# A minibinder against an AraC-like protein: reading the interface

The surface our binder covered had three parts: an exposed strand edge, a hydrophobic helix face beside it, and a patch rich in arginines. It belonged to an AraC-like DNA-binding protein from Bradyrhizobium.

Here was the target: MLQIAVVGHHVGDVAETINAGVLACTVAAIVYAMMRIDGADLFPAAVAPAPPVVFSQPAADESADQKLIDALMRLMADERIYRQENITIGVLAGRLKIPEYRLRRLINQRLGYRNFNVFLNNHRIEEAKAALADPAQAEVPVITIAMDAGFQSLGPFNRAFKAVTGVTPTEYRRLKVNAA

And here was the starting minibinder, 74 residues long: DTLTILFTFPSEKDANRFASEFDEYDYENADSGLPDFPIDYFVEDGKPKALLSVDLDNENAADFIREVIEIARR

Predicted complex (target, then binder):
């Protein structure tokens, strides 16, 4: 059964405690109403003042994490697993023989990516950047470069490319071919 | 102001589904001014859990929390 609990409310400042408390109660009421409609459980949240929001599990063995990072980077660099159009975090975690949550933590907390999609797209876009900057590939269509890197269509590719580089793929190619 | 919410899932399958759909929601809405939301996944007492921290000073915080709970309930 899904359970949802409010376990902390940090009031960042001074005499606005009443306003922060009202907002927290409003959010809890929204949560309760949404859960009540579908029959899901809702803890009546006493905002628990108690333990620090620090995770209850101790940090994993840093040596074990480093071995996982090395294995993950080999899958990305040597096998270029990011090129598979339907790659999922579950498939990747299976290759590493760890639970998905462990891989999510590794990607987020050790490698510093917001989530798996950002991690995956960063590798795909780095490959695409190299291809777009290569004068020998100046006539290769942008869609071909995107699909070779593992994107299934131009829409997601263009969004990810602009998020990483700040410019469109066509602009990037023009800048790099002219500068080179 | 930060609100911290704990999700406890009935199975690892449910937690993995939530995490994947949440990641997709976050990715699709990256330009929508979502609150800063550190999230951590772990297992405690044999149950998969997620700990989410939401910045309540963001104007989209209430809508964000509603959507996250909706994803969790699927």
């Amino acid at each position: 059964m899904l359970q949802i609990a409010v376990v902390g409310h940090h009031v960042g400042d001074v005499a606005e405690t009443i306003n922060a408390g009202v907002l927290a109660c409003t959010v809890a009421a929204i949560v309760y109403a949404m859960m009540r409609i579908d029959g899901a459980d809702l803890f009546p949240a006493a905002v628990a003042p108690a333990p620090p929001v620090v995770f209850s599990q101790p940090a994993a063995d840093e040596s074990a994490d480093q071995k996982l990072i090395d294995a993950l980077m080999r899958l990305m660099a040597d096998e270029r697993i990011y090129r598979q159009e339907n790659i999922t975090i579950g498939v990747l975690a299976g290759r590493l023989k760890i639970p998905e949550y462990r891989l999510r933590r590794l990607i987020n907390q050790r490698l510093g990516y917001r989530n798996f999609n950002v991690f995956l797209n960063n590798h795909r876009i780095e490959e695409a950047k190299a291809a777009l900057a290569d004068p020998a590939q100046a006539e290769v269509p942008v869609i071909t470069i995107a699909m070779d890197a593992g994107f299934q269509s131009l829409g997601p590719f263009n969004r990810a490319f602009k998020a990483v580089t700040g410019v469109t793929p066509t602009e990037y190619r023009r800048l790099k071919v002219n500068a080179a | 102001d930060t609100l911290t919410i704990l999700f406890t899932f009935p199975s690892e399958k449910d937690a993995n589904r939530f995490a994947s759909e949440f990641d997709e929601y976050d990715y699709e809405n990256a330009d929508s001014g979502l609150p800063d939301f550190p999230i951590d996944y772990f297992v405690e007492d044999g149950k998969p859990k997620a700990l989410l921290s939401v910045d309540l000073d963001n104007e989209n915080a209430a809508d964000f929390i509603r959507e996250v709970i909706e994803i969790a309930r699927r």

Every structure and outcome here was predicted by a model, and none was checked at the bench.

The binder's first strand paired with the target strand running from Gln3 to His10. Its second helix lay against target Val27, Val31 and Met34, while its first helix and second strand faced target Tyr101, Arg104, Arg105 and Arg114. Each design added mutations to the best binder so far, which I'll call the baseline.

## The strand edge and the arginine patch

Once Asp1Phe, Leu6Phe, Phe7Val and Glu70Gln were introduced, the binder was predicted to be far weaker. In the paired strand, binder Leu6 had rested on target Val7, and binder Phe7 on target Ile4. The mutant could not be placed reliably, so I couldn't trace the loss to any contact.

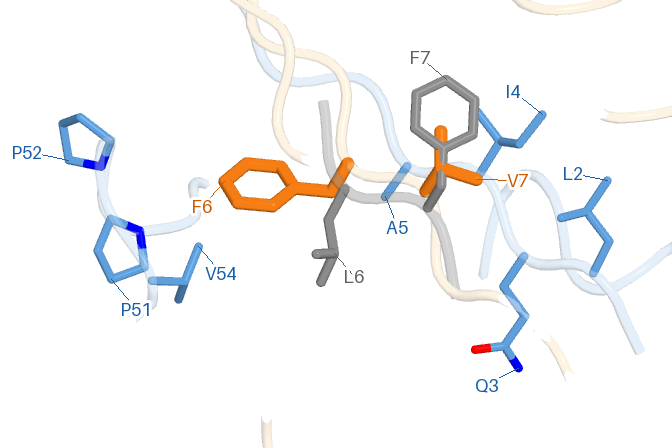
Leu6Phe and Phe7Val are shown near target Ile4 and Ala5, with old side chains gray, new ones orange and target residues blue. Here and below, any dashes link polar atoms that lie close in one sampled model; the text counts only contacts that most of the models share.

Here was my read on Asp1Gly, Ala15Leu, Ala19Gly and Ala30Glu: probably a large gain in predicted affinity. In the binder's first helix, Leu15 reached target Tyr101, which alanine had not, and Gly19 traded packing on target Arg104 for a backbone hydrogen bond. Binder Gly1 and Glu30 only grazed the target, so I suspected the helix pair, though neither was tested alone. This became the baseline.

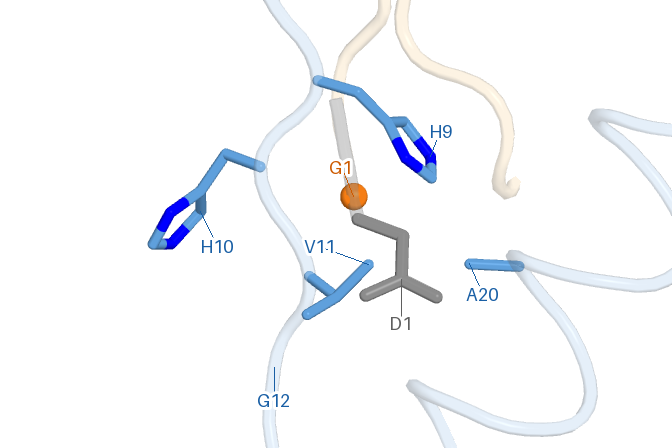
Asp1Gly is shown beside target His10, Val11 and Gly12.

Computed for Tyr27Phe, Asp40Lys, Arg66Thr and Glu70Met: much weaker binding to the target. Binder Asp40, in the second strand, had formed a salt bridge with target Arg105, which a lysine might repel. With no dependable structure for the mutant, that remained a guess.

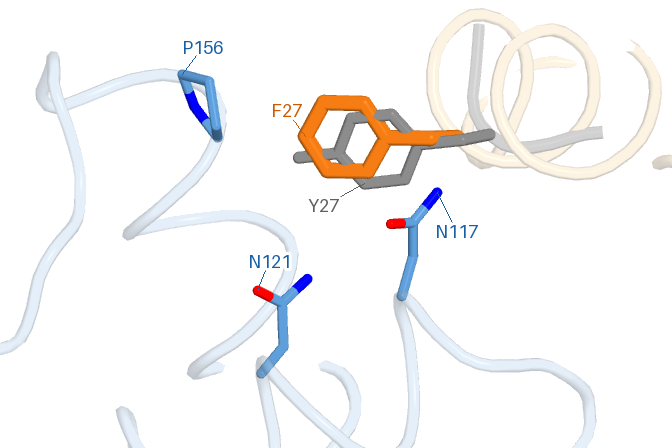
Tyr27Phe is shown near target Asn117 and Asn121.

With Leu6Trp, Ser20Asp and Asp57Val in place, the modelled binder was neither clearly tighter nor weaker. Its Trp6 kept the strand pairing and lay across target Ala5 and Val7. Its Asp20 formed a salt bridge with target Arg104 but sat near the like charge of target Glu100, perhaps an even trade. The baseline stayed.

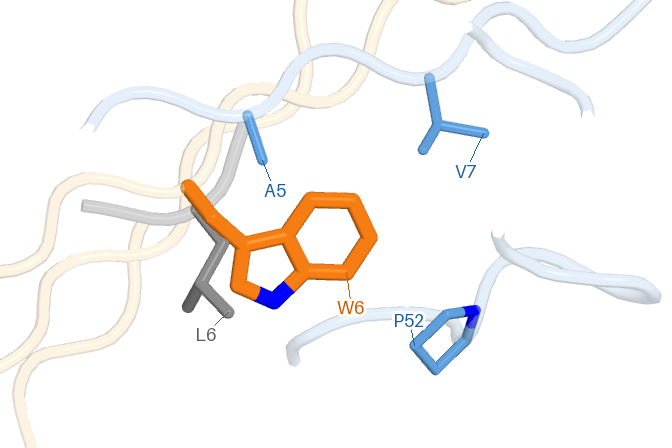
Leu6Trp appears with target Ala5, Val7 and Pro52.

My read on Gly1Tyr, Phe9Tyr, Asp23Asn and Asp40Glu was a probable large loss in computed affinity. Both tyrosines made hydrophobic contacts, but binder positions 23 and 40 gave up their salt bridges to target Arg104 and Arg105. The hydrogen bonds they formed instead were apparently poor compensation.

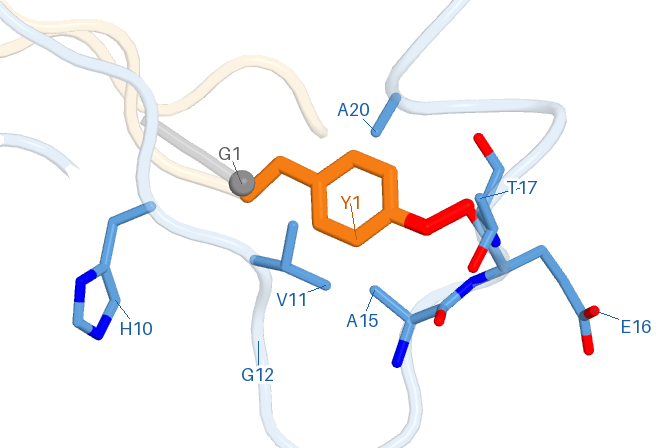
Gly1Tyr appears near target Val11 and Ala20.

Computed for Leu6Ile, Leu15Ala, Leu51Ser and Arg73Gly: far weaker binding. Binder Ile6 stayed paired but no longer rested on target Val7, and binder Ala15 fell short of target Tyr101. Glycine at 73 surrendered a hydrogen bond to the backbone of target Met34. Several small losses may have added up.

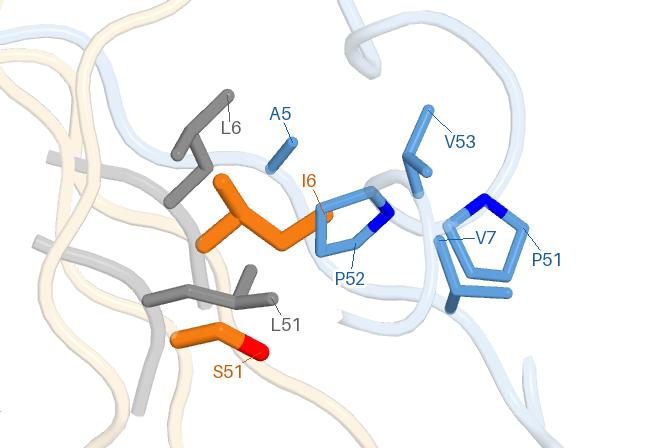
Leu6Ile and Leu51Ser are drawn with target Val7, Pro52 and Val53.

Once Ile5Leu, Asp23Phe, Val43Ala and Leu51Arg went in, predicted binding became much weaker. These removed the charge that had paired with target Arg104 and trimmed a side chain that had touched target Tyr101. Either could have mattered, but no trustworthy complex emerged to tell us.

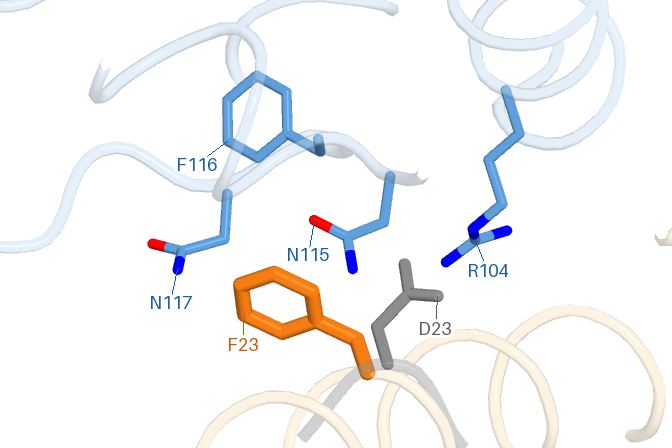
Asp23Phe is drawn with target Arg104 and Asn115.

How did I read Thr2Ser, Tyr27Arg and Phe42Tyr? As a likely gain in modelled affinity. Binder Tyr42, in the second strand, settled against target Arg105, which phenylalanine had only brushed, and binder Glu30 gained a salt bridge to target Arg159. Serine kept the backbone pairing with target His10, while arginine at 27 largely let go of target Asn117. The added grip on the target's arginines plausibly outweighed that, and all three mutations joined the baseline.

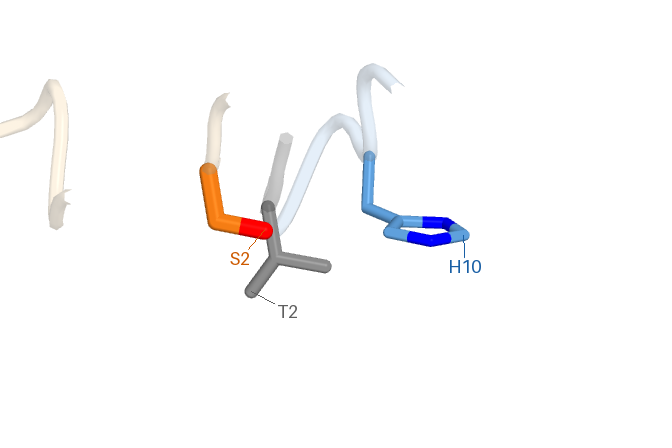
Thr2Ser is shown beside target His10.

## The hydrophobic face and the flanking loops

Computed for Ile5Arg, Glu12Gly, Phe37Asn and Ile69Val: much weaker binding to the target. Binder Ile69, in the second helix, had nestled among target Ile4, Val31 and Met34; the shorter valine held none of them. Glycine at 12 lost target Tyr101, and asparagine at 37 scarcely reached target Arg114. The whole binder also shifted and shed strand hydrogen bonds, so blame was hard to assign.

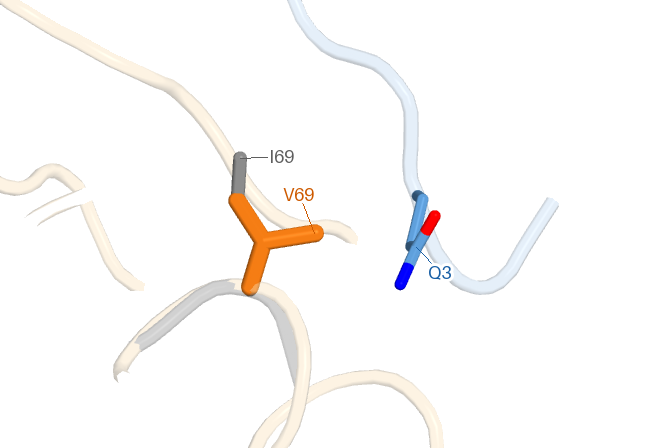
Ile69Val is shown near target Gln3, with the old binder overlaid on the new pose.

Once Leu3Met, Leu34Gly, Glu70Ile and Ala72Val were introduced, the binder was expected to hold far more weakly. Its Leu3 had touched target Val6, His9 and Val27, bridging strand and helix, whereas methionine kept only Val6. Isoleucine at 70 lost target Met34, so a greasier side chain did not guarantee better packing.

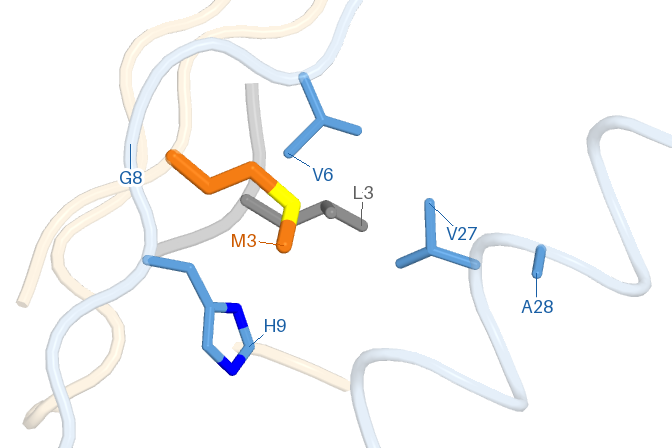
Leu3Met appears among target Val6, His9 and Val27.

My read on Ser20Glu, Asp57Thr and Ala62Thr: probably a loss in predicted affinity. The threonines only skimmed the target. Binder Glu20 gave up serine's hydrogen bond to target Arg104 and brought a negative charge near target Glu100. Unlike the earlier aspartate, it had no offsetting salt bridge, which may explain the difference.

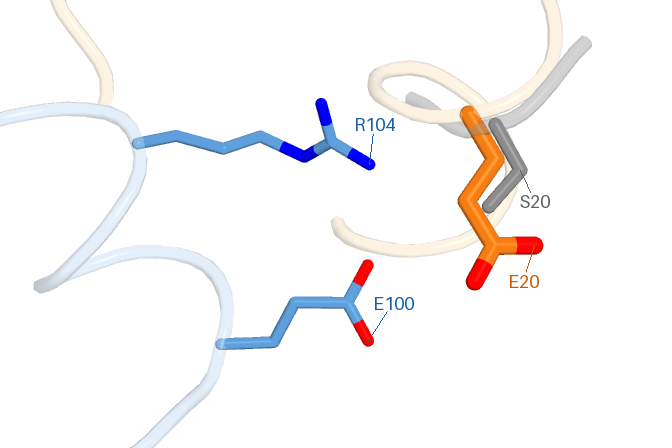
Ser20Glu appears with target Glu100 and Arg104.

The computed result for Phe7Trp, Asp31Leu and Asp57His was far weaker binding. Binder Phe7 had fitted against target Ile4, but tryptophan merely grazed target Ile37, and the binder moved and lost part of its strand pairing. Both loop positions had been peripheral, so I suspected that the larger ring did not fit.

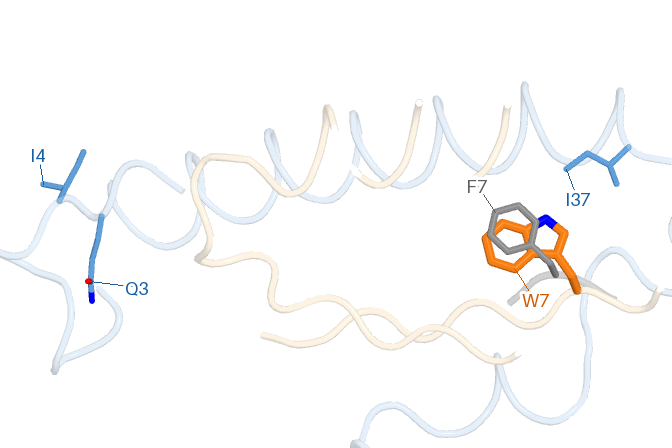
Phe7Trp is drawn with target Gln3, Ile4 and Ile37.

## The charged rim and the paired strand

With Asn16Asp, Glu30Ser and Pro35Lys introduced, the binder became much weaker in the model. Its Asp16 set a negative charge against target Glu100, and its Ser30 lost the salt bridge to target Arg159. Binder Lys35 engaged target Arg114, but binder Phe37 let go of it. Poorer charge matching seemed a reasonable explanation.

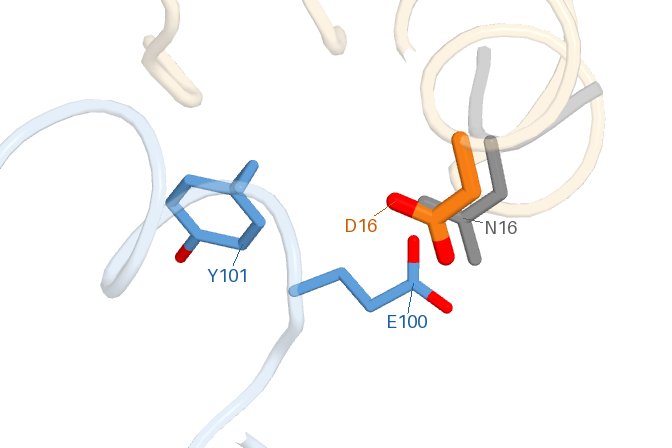
Asn16Asp is shown beside target Glu100 and Tyr101.

Here was my read on Leu6Ile, Pro10Tyr, Ile69Val and Ala72Val: probably a steep drop in predicted affinity. The binder shifted, its Ile6 lost the backbone bond to target Ala5, and its Tyr10 came away from target Met1. Neither valine kept a steady contact. The strand and second helix may have depended on each other to stay seated.

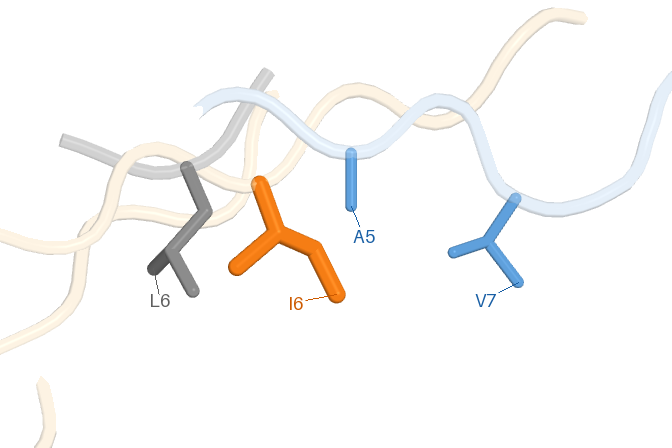
Leu6Ile appears with target Ala5 and Val7.

Computed for Thr8Ile, Ser20His and Glu59Pro: essentially unaltered binding. Binder Ile8 kept its backbone bond to target Gln3 and added side-chain contact, while loop position 59 stayed clear of the target. Histidine at 20 hardly reached target Arg104, suggesting that serine's hydrogen bond was dispensable. These mutations were not kept.

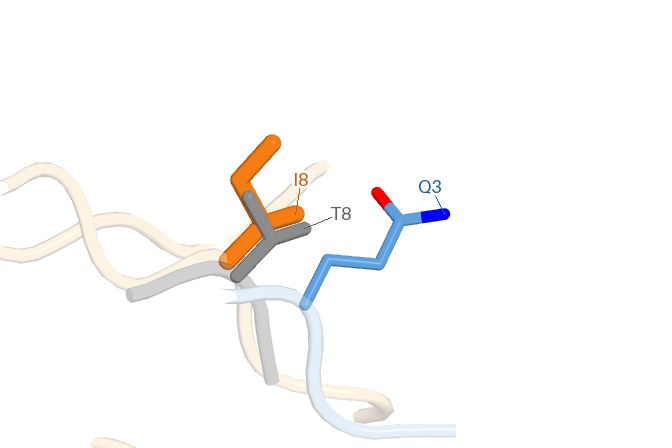
Thr8Ile is shown beside target Gln3.

## The whole interface

The best design carried Asp1Gly, Ala15Leu, Ala19Gly and Ala30Glu, followed by Thr2Ser, Tyr27Arg and Phe42Tyr. It was predicted to bind far better than the start, with a confidently modelled interface.

Its sequence was: GSLTILFTFPSEKDLNRFGSEFDEYDRENEDSGLPDFPIDYYVEDGKPKALLSVDLDNENAADFIREVIEIARR

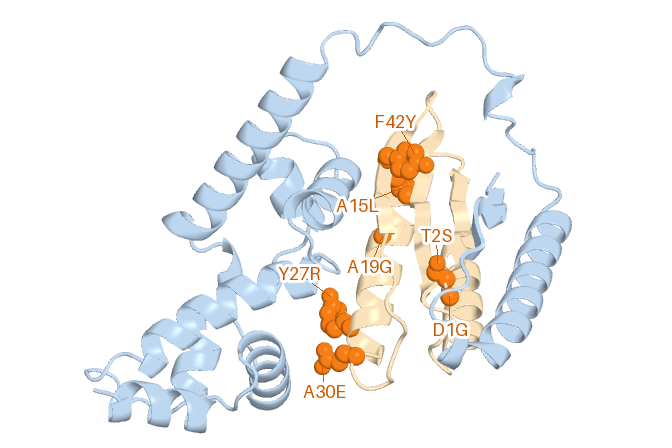
The final complex is shown with the target pale blue, the binder pale orange and the side chains that differ from the start as orange spheres.

So what did this target want? Mutations always came in groups, so preferences at single positions remained inferences. The predictions favored a strand paired through binder positions 2, 4, 6 and 8, where some side-chain changes were tolerated. Beside it, they favored closely fitting hydrophobic residues: binder Leu3 on target Val6 and Val27, and binder Phe7 and Ile69 around target Ile4.

On the charged patch, they favored acids at binder positions 23, 26, 30 and 40, facing target Arg104, Arg114, Arg159 and Arg105 respectively. Binder aromatics at 37, 41 and 42 lay along the arginines, with leucine at 15 against target Tyr101 and glycine at 19 offering its backbone to target Arg104.

The predictions went against designs that broke those salt bridges, put an uncompensated acid beside target Glu100, resized binder Phe7, or shortened binder Leu15 or Ile69.